# Mutating a minibinder against a DUF424 protein

The target was a DUF424-containing protein, or one domain of it, from a mine drainage metagenome.

Target sequence: MAPDPVEPDLGYVMRVHRVRAEFLVAACDAELLGRDLPVGTAGRTVKVTPEFYGERRVTRDELLWALQRATIANLLGARTLRLAQEGGFVDPTDAGDLGGVPHAEIFAMLG

Its site lay largely on strands, mixing hydrophobic side chains (V19, L24, I72, L98, F107) with polar ones (E22, N74, E105). A helix supplied F52 and Y53, and loops carried R20, V39 and R44.

The 94-residue starting binder: KKKKKKRKIKRLFRFLLIIVESDDDDDGDGDGDLDMIEILKKLIKLLNDDDDDDIDKIASMLDEFEEIANSIKNPALKEIAKIFIQIMQYILNQ

Backbone model:
């Protein structure tokens, strides 16, 4: 019998948006779904929705697999960002925060 | 850095423009589609110069983008437009 599988970390949600040649990965810490986060100025917010970030919990390996293929990645939350940084996907100039919640916009082949 | 931010936004606009312009199955209710094409062309033109104010101008237009995207009748296209506007909001937050 193969070794027992390690229980995967399911603290993430992810949705892949495949639009022509773009492979857009939207991923976040699962507990962020439903929150409103400040963006920009003038009190604008963005809602963290399952339509964009997904509903199904995914493992760290699933998220890393998708990031290897992403042409655009939108990443939100401390756990998601740490995983992406550990995987070598986050350029420090792409990292920031939304009201204290870490985020990054990663564009492959941008330069 | 503002120049990297501009390049990201321009890439989103060009890609969305290609998608909106290539929707050939329009059944004559593309009012939102045409408005989106028009605004995207103007914004791409705006971003082609090195004016540092361009990012602030785009940020001031977010409400207009959202209104136009909400008026798109083709549901697949509407969803794509909303996704790109959301990504743009994240980029502009810097």
């Amino acid at each position: 019998m193969a070794p027992d599988p390690v229980e995967p970390d399911l603290g993430y949600v992810m949705r892949v948006h495949r639009v022509r040649a773009e492979f857009l990965v939207a991923a976040c810490d699962a507990e962020l779904l439903g929150r409103d986060l400040p963006v920009g100025t003038a009190g604008r917010t963005v809602k963290v929705t399952p339509e964009f970030y997904g509903e199904r919990r995914v493992t760290r390996d699933e998220l890393l697999w998708a990031l290897q293929r992403a042409t655009i990645a939108n990443l939100l939350g401390a756990r998601t960002l740490r995983l992406a940084q550990e995987g070598g996907f986050v350029d420090p100039t792409d990292a920031g925060d939304l009201g204290g919640v870490p985020h990054a916009e990663i564009f492959a082949m941008l330069g | 850095k503002k120049k990297k931010k501009k390049r990201k936004i321009k890439r989103l606009f060009r890609f969305l423009l290609i998608i909106v312009e290539s929707d050939d199955d329009d059944d004559g209710d593309g009012d939102g589609d045409l408005d989106m094409i028009e605004i995207l062309k103007k914004l791409i033109k705006l971003l082609n110069d090195d004016d540092d104010d361009d990012i602030d101008k785009i940020a001031s237009m977010l409400d207009e983008f959202e209104e136009i995207a909400n008026s798109i009748k083709n549901p697949a296209l509407k969803e794509i437009a909303k996704i790109f506007i959301q990504i743009m909001q994240y980029i502009l937050n810097q």

The binder docked mainly through helices 1 and 4. All structures and outcomes here came from computational prediction, and none was measured. Each round mutated the best design so far, called the baseline.

## Round 1: R7→Y

Binder R7, in helix 1, only grazed target L110. With tyrosine there, the predicted hold was neither firmer nor looser, so the baseline stayed. The pose shifted, but Y7 merely brushed target F107, A108 and L110, probably burying too little of its ring to matter.

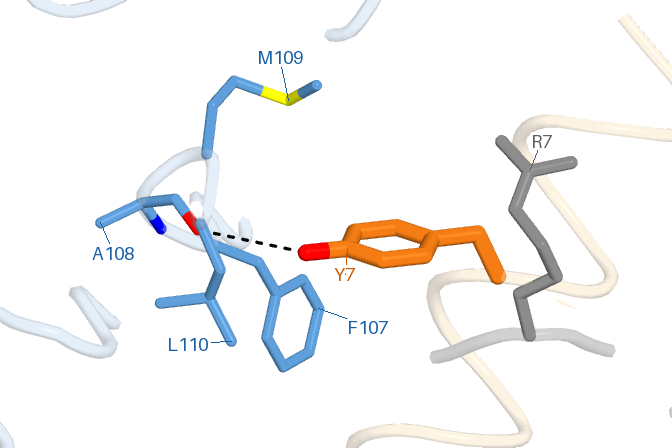
R7→Y, with the old side chain gray, the new one orange, and target F107, A108, M109 and L110 blue. Only one of the repeated predictions is pictured each time, with dashes for its possible hydrogen bonds; the description keeps to bonds found in a majority of the models.

## Round 2: D63→P and I83→L

Binder D63, in helix 3, formed a salt bridge with target R44, while I83, in helix 4, lay against target H17 and F52. The predicted effect on binding was unfavorable, and the pair was dropped. The variant could not be placed reliably. Proline may have disrupted its helix, though neither mutation was tested alone.

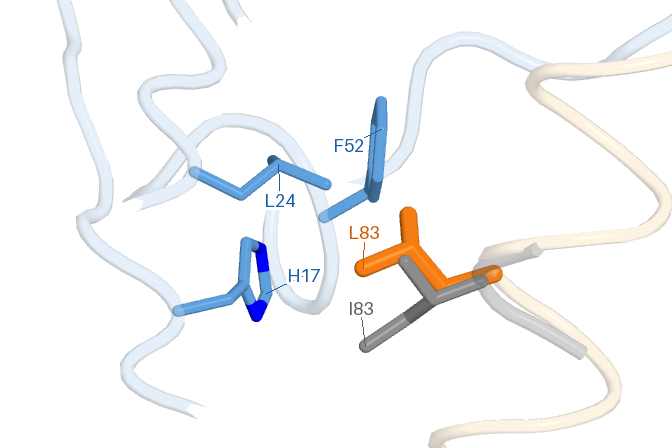
I83→L, overlaid on the baseline pose, with target H17, L24 and F52.

## Round 3: S22→D and E79→A

Binder S22, in helix 1, hydrogen-bonded to target R20; E79, in helix 4, had no lasting partner. The variant was predicted to bind about as well as the baseline and was not kept. D22 barely reached R20, and A79 stayed free, so the potential charge pair apparently added little.

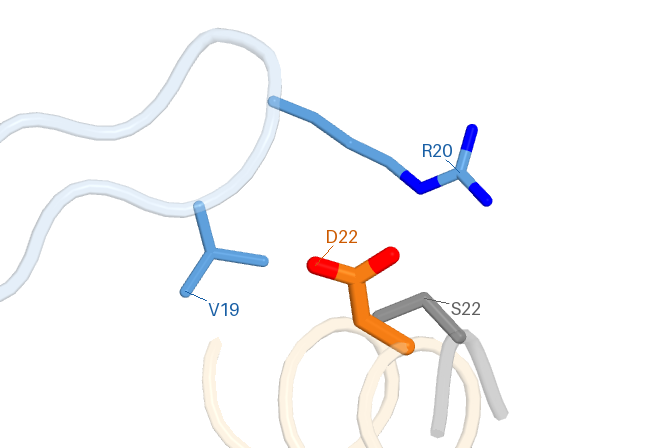
S22→D near target V19 and R20, with the old binder overlaid on the new pose.

## Round 4: L12→A and F15→I

In helix 1, binder L12 touched target F107, and F15 covered target V19, R20 and E22. The mutations seemed to leave computed affinity where it was, and the baseline stood. Both smaller residues reached F107, and I15 kept E22, which may have offset the lost packing.

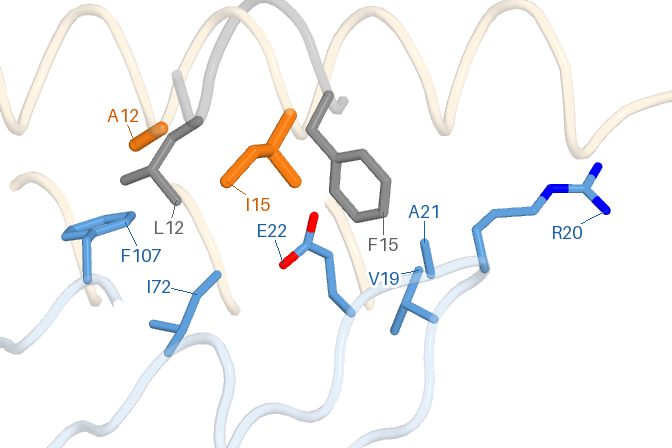
L12→A and F15→I with target V19, R20, E22 and F107.

## Round 5: D63→E and N93→V

Binder D63 paired with target R44. N93, in helix 4, touched target V39 and L98 and hydrogen-bonded to the backbone of G40 and D97. The predicted binding outlook was neutral, and neither change was kept. The salt bridge and hydrogen bonds vanished while V93 retained the packing, suggesting those polar links were dispensable.

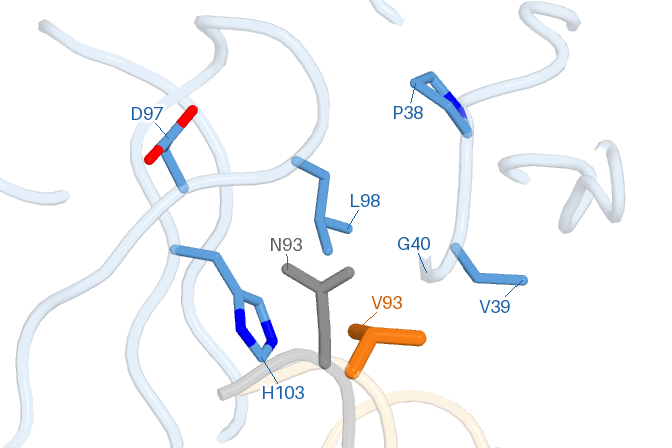
N93→V with target V39, G40, D97 and L98.

## Round 6: I18→V and E66→Q

Binder I18, in helix 1, lacked a steady contact; E66, in helix 3, paired with target R44. The modelled grip was about the same, leaving the baseline in place. In a shifted pose, V18 met target V19 and R20, perhaps compensating for the lost salt bridges to R44.

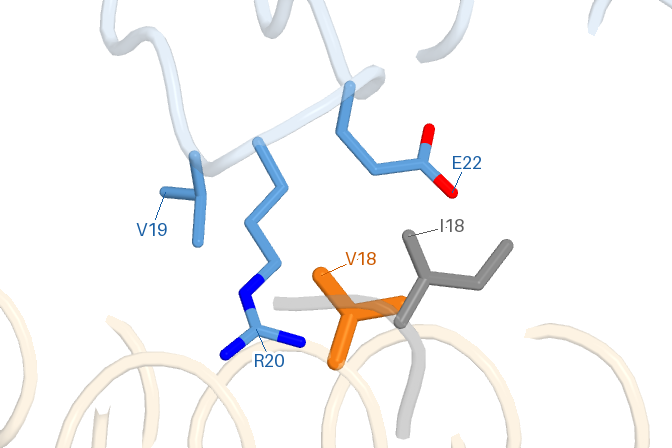
I18→V near target V19, R20 and E22, with the old binder overlaid on the new pose.

## Round 7: K8→E and I87→R

Binder K8, in helix 1, paired with target D94, bonded to the E105 backbone and touched F107 and L110. I87, in helix 4, rested on target L24 and E105. The computed verdict on binding was unfavorable, and both mutations were discarded. No dependable pose emerged. Glutamate may have been repelled by acidic neighbors, or arginine may have been costly to bury.

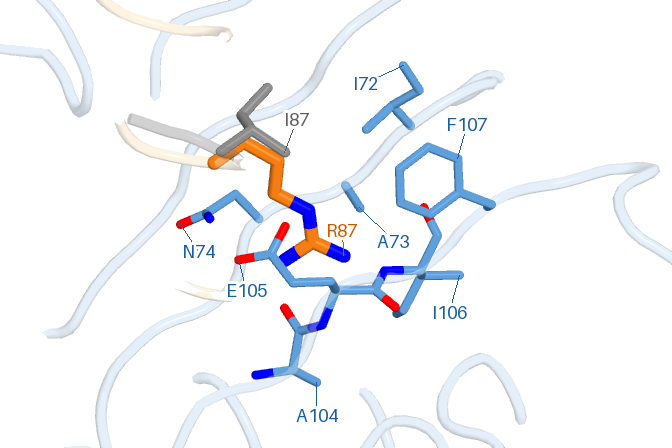
I87→R, overlaid on the baseline pose, with target I72, N74, E105 and F107.

## Round 8: I87→K and Y90→F

Binder I87 touched target L24 and E105. Y90, a turn along, contacted target V46, N74, L98 and H103 and hydrogen-bonded to Y53. This variant was predicted to be a far weaker binder and was rejected. Its pose was uncertain, leaving a buried charge and a missing hydroxyl as possible causes.

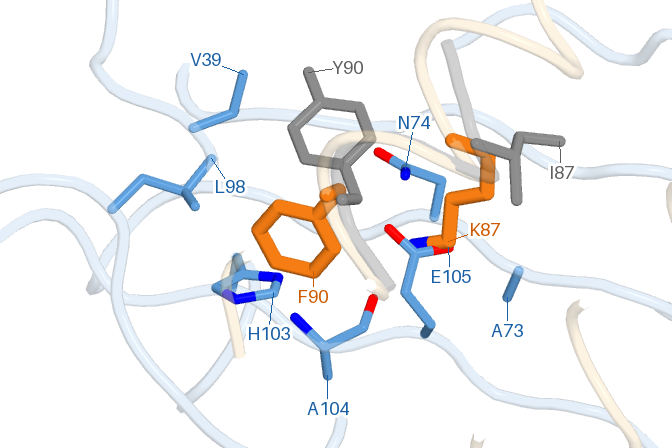
I87→K and Y90→F, overlaid on the baseline pose, with target N74, L98, H103 and E105.

## Round 9: S22→D

Binder S22, the hydrogen-bond partner of target R20, now changed alone. Predicted affinity appeared unmoved, and serine stayed. Aspartate again only skimmed R20, a reminder that nearby opposite charges need not form a salt bridge.

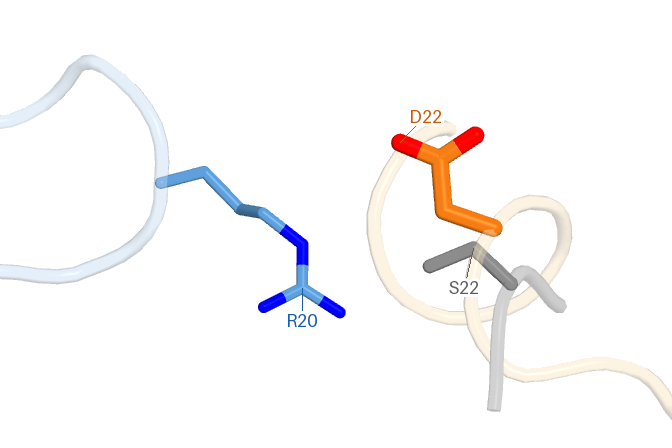
S22→D with target R20.

## Round 10: Q89→Y and N93→F

In helix 4, binder Q89 brushed target V39 and R44 to V46. N93 touched target V39 and L98 and bonded to the G40 and D97 backbone. The predicted binding outlook was strongly positive, and both mutations entered the baseline.

F93 lay against target V39, G40 and R44, whereas Y89 only grazed R44. Elsewhere, binder F84 gained target V19, and binder Y90 bonded to the target K47 backbone. Covering the loop with an aromatic ring plausibly outweighed the lost hydrogen bonds, but the credit belonged to the pair.

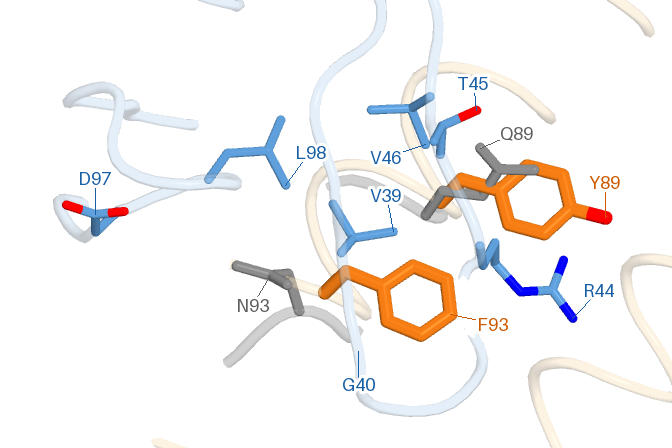
Q89→Y and N93→F with target V39, G40, R44 and L98.

## Round 11: I19→Y and F84→A

Binder I19, in helix 1, now leaned on target R20, and F84, in helix 4, on target V19. The predicted hold was far looser, and the variant was set aside. Y19 moved onto V19, while A84 lost contact. Removing the phenyl ring may have left a cavity, or tyrosine may have displaced its neighbors.

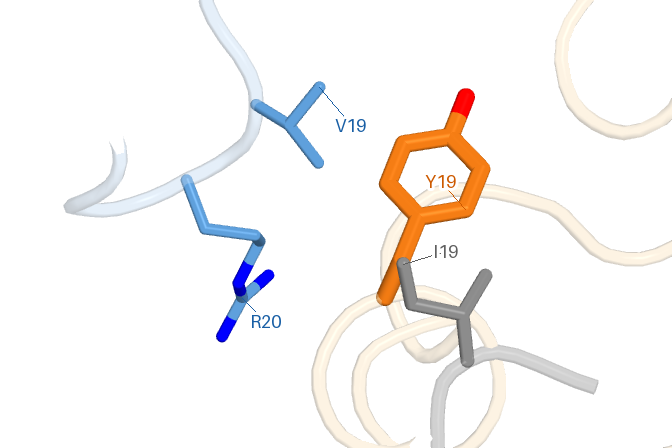
I19→Y with target V19 and R20.

## Round 12: I18→E and I87→L

Binder I18 had no steady partner, while I87 touched target L24, F52 and E105. The predicted effect on binding was favorable, and both changes were carried forward. E18 remained unengaged; L87 kept L24 and F52 and exchanged E105 for N74. Leucine's branching may have fitted this largely hydrophobic patch better, although a contribution from E18 could not be excluded.

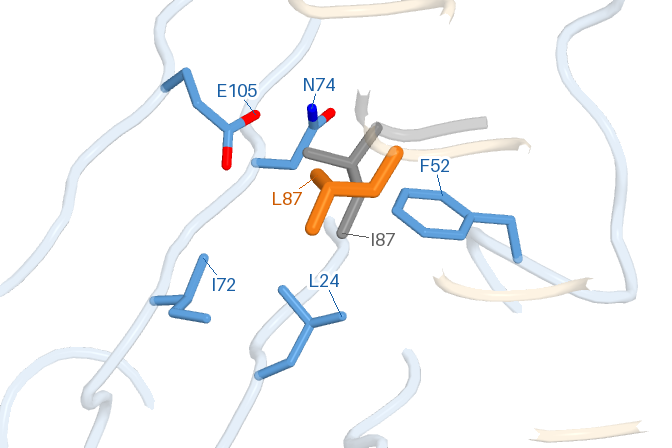
I87→L with target L24, F52, N74 and E105.

## Round 13: L12→W and I19→D

Binder L12 rested on target F107, and I19 on target R20. Versus the baseline, the variant was expected to bind far more weakly and was dropped. W12 added target E22 and I72, and D19 formed a salt bridge with R20, yet binder K8, R11 and F15 each lost a contact. Added bulk or charge may have unsettled helix 1.

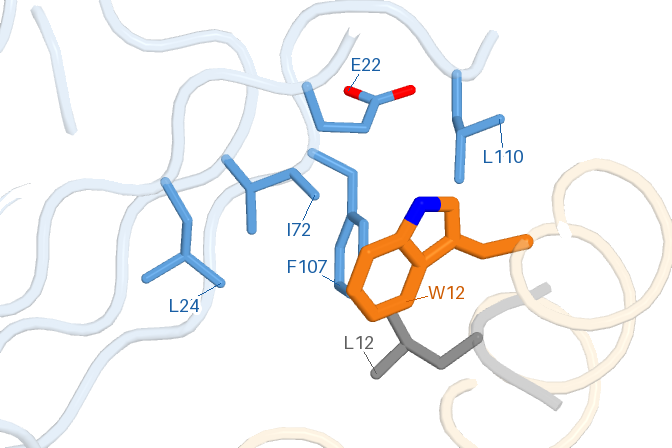
L12→W with target E22, I72 and F107.

## Round 14: Q94→H

The binder's terminal Q94 touched target G96 and H103, hydrogen-bonding to the H103 side chain and the D94 and H103 backbone. Histidine seemed to leave predicted affinity lower, so glutamine stayed. H94 kept everything except the H103 backbone bond, which its stiffer ring perhaps could not reach.

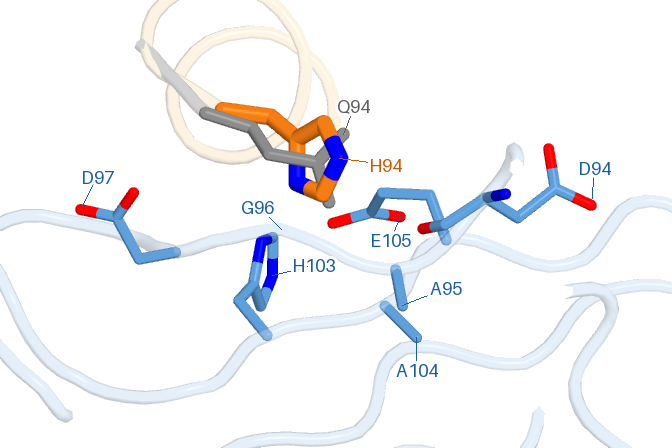
Q94→H with target D94, G96 and H103.

## Round 15: F15→W and L87→W

Binder F15 covered target V19, R20 and E22; L87 met target L24, F52 and N74. The computed binding outlook was strongly negative, and the baseline stood. W15 traded V19 and R20 for target I72 and M109, and W87 also reached I72. The larger rings may have crowded the interface, since hydrogen bonds were lost elsewhere.

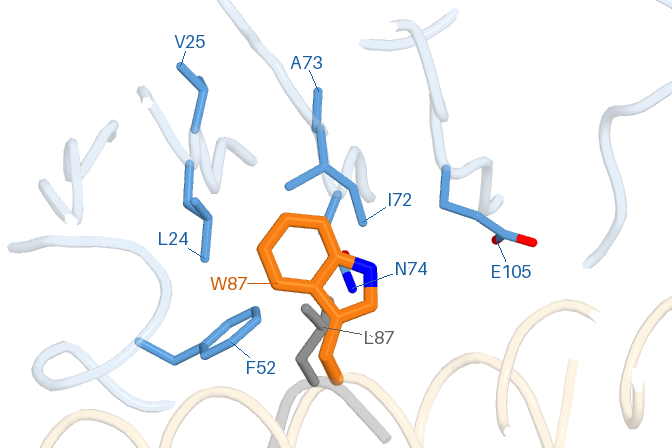
L87→W with target L24, F52, I72 and N74.

## Round 16: F15→W and L87→N

The same binder residues changed, from the same contacts. The modelled hold was again far looser, and neither mutation was kept. W15 touched target V19, E22 and I72. N87 hydrogen-bonded to target N74 and E105 and kept F52, but left L24. Those bonds may not have repaid the burial of an amide, though W15 could have explained both rounds.

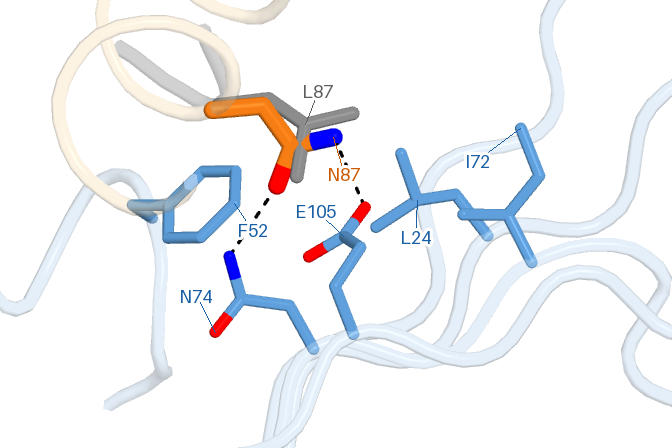
L87→N with target L24, F52, N74 and E105.

## Round 17: Y90→N

Binder Y90 lay against target V46, F52, Y53 and L98 and bonded to the K47 backbone. The prediction for binding was favorable, and the mutation was kept. N90 hydrogen-bonded to target Y53 and N74 and retained L98, while binder K8 gained a salt bridge with target E105. The short amide probably matched its polar neighbors better than the ring had.

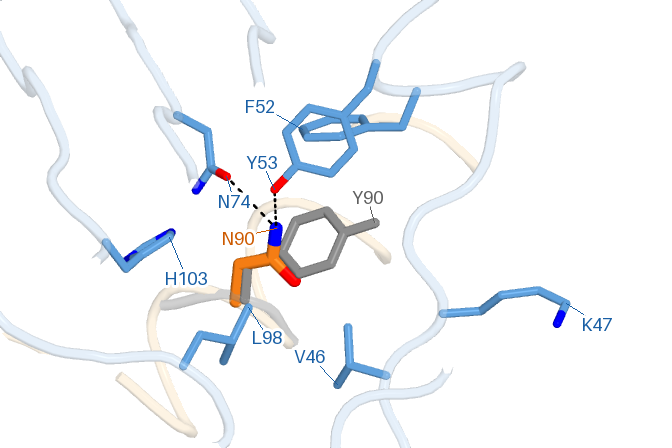
Y90→N with target V46, F52, Y53, N74 and L98.

## The final design and the target's preferences

The best design carried I18→E, I87→L, Q89→Y, Y90→N and N93→F. It was predicted to bind far better than the start, with a confidently modelled interface.

Final sequence: KKKKKKRKIKRLFRFLLEIVESDDDDDGDGDGDLDMIEILKKLIKLLNDDDDDDIDKIASMLDEFEEIANSIKNPALKEIAKIFIQLMYNILFQ

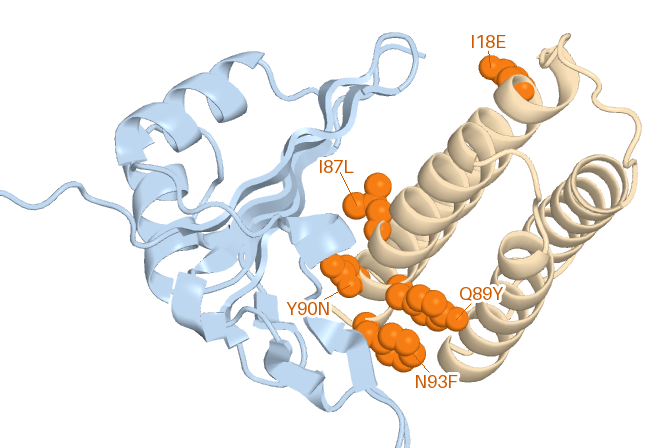
The final complex, with the target pale blue, the binder pale orange and the mutated side chains as orange spheres.

Along binder helix 4, the predictions favored leucine at 87 against target F52 and I72, asparagine at 90 for target Y53 and N74, and phenylalanine at 93 over the target's V39 loop. Only the gain at 90 was isolated. Terminal glutamine suited target H103 better than histidine did.

Binder K8, L12, F15, I19, I83 and F84 supplied much of the remaining interface: a positive charge beside target E105, and hydrophobic packing around target F107, V19, R20 and F52. Binder positions 7, 18, 22 and 66 tolerated the changes tried.

Judging from paired mutations, the predictions disfavored charged, polar or very large residues at binder 87, tryptophan at 12 or 15, tyrosine or aspartate at 19, alanine at 84, and proline in helix 3.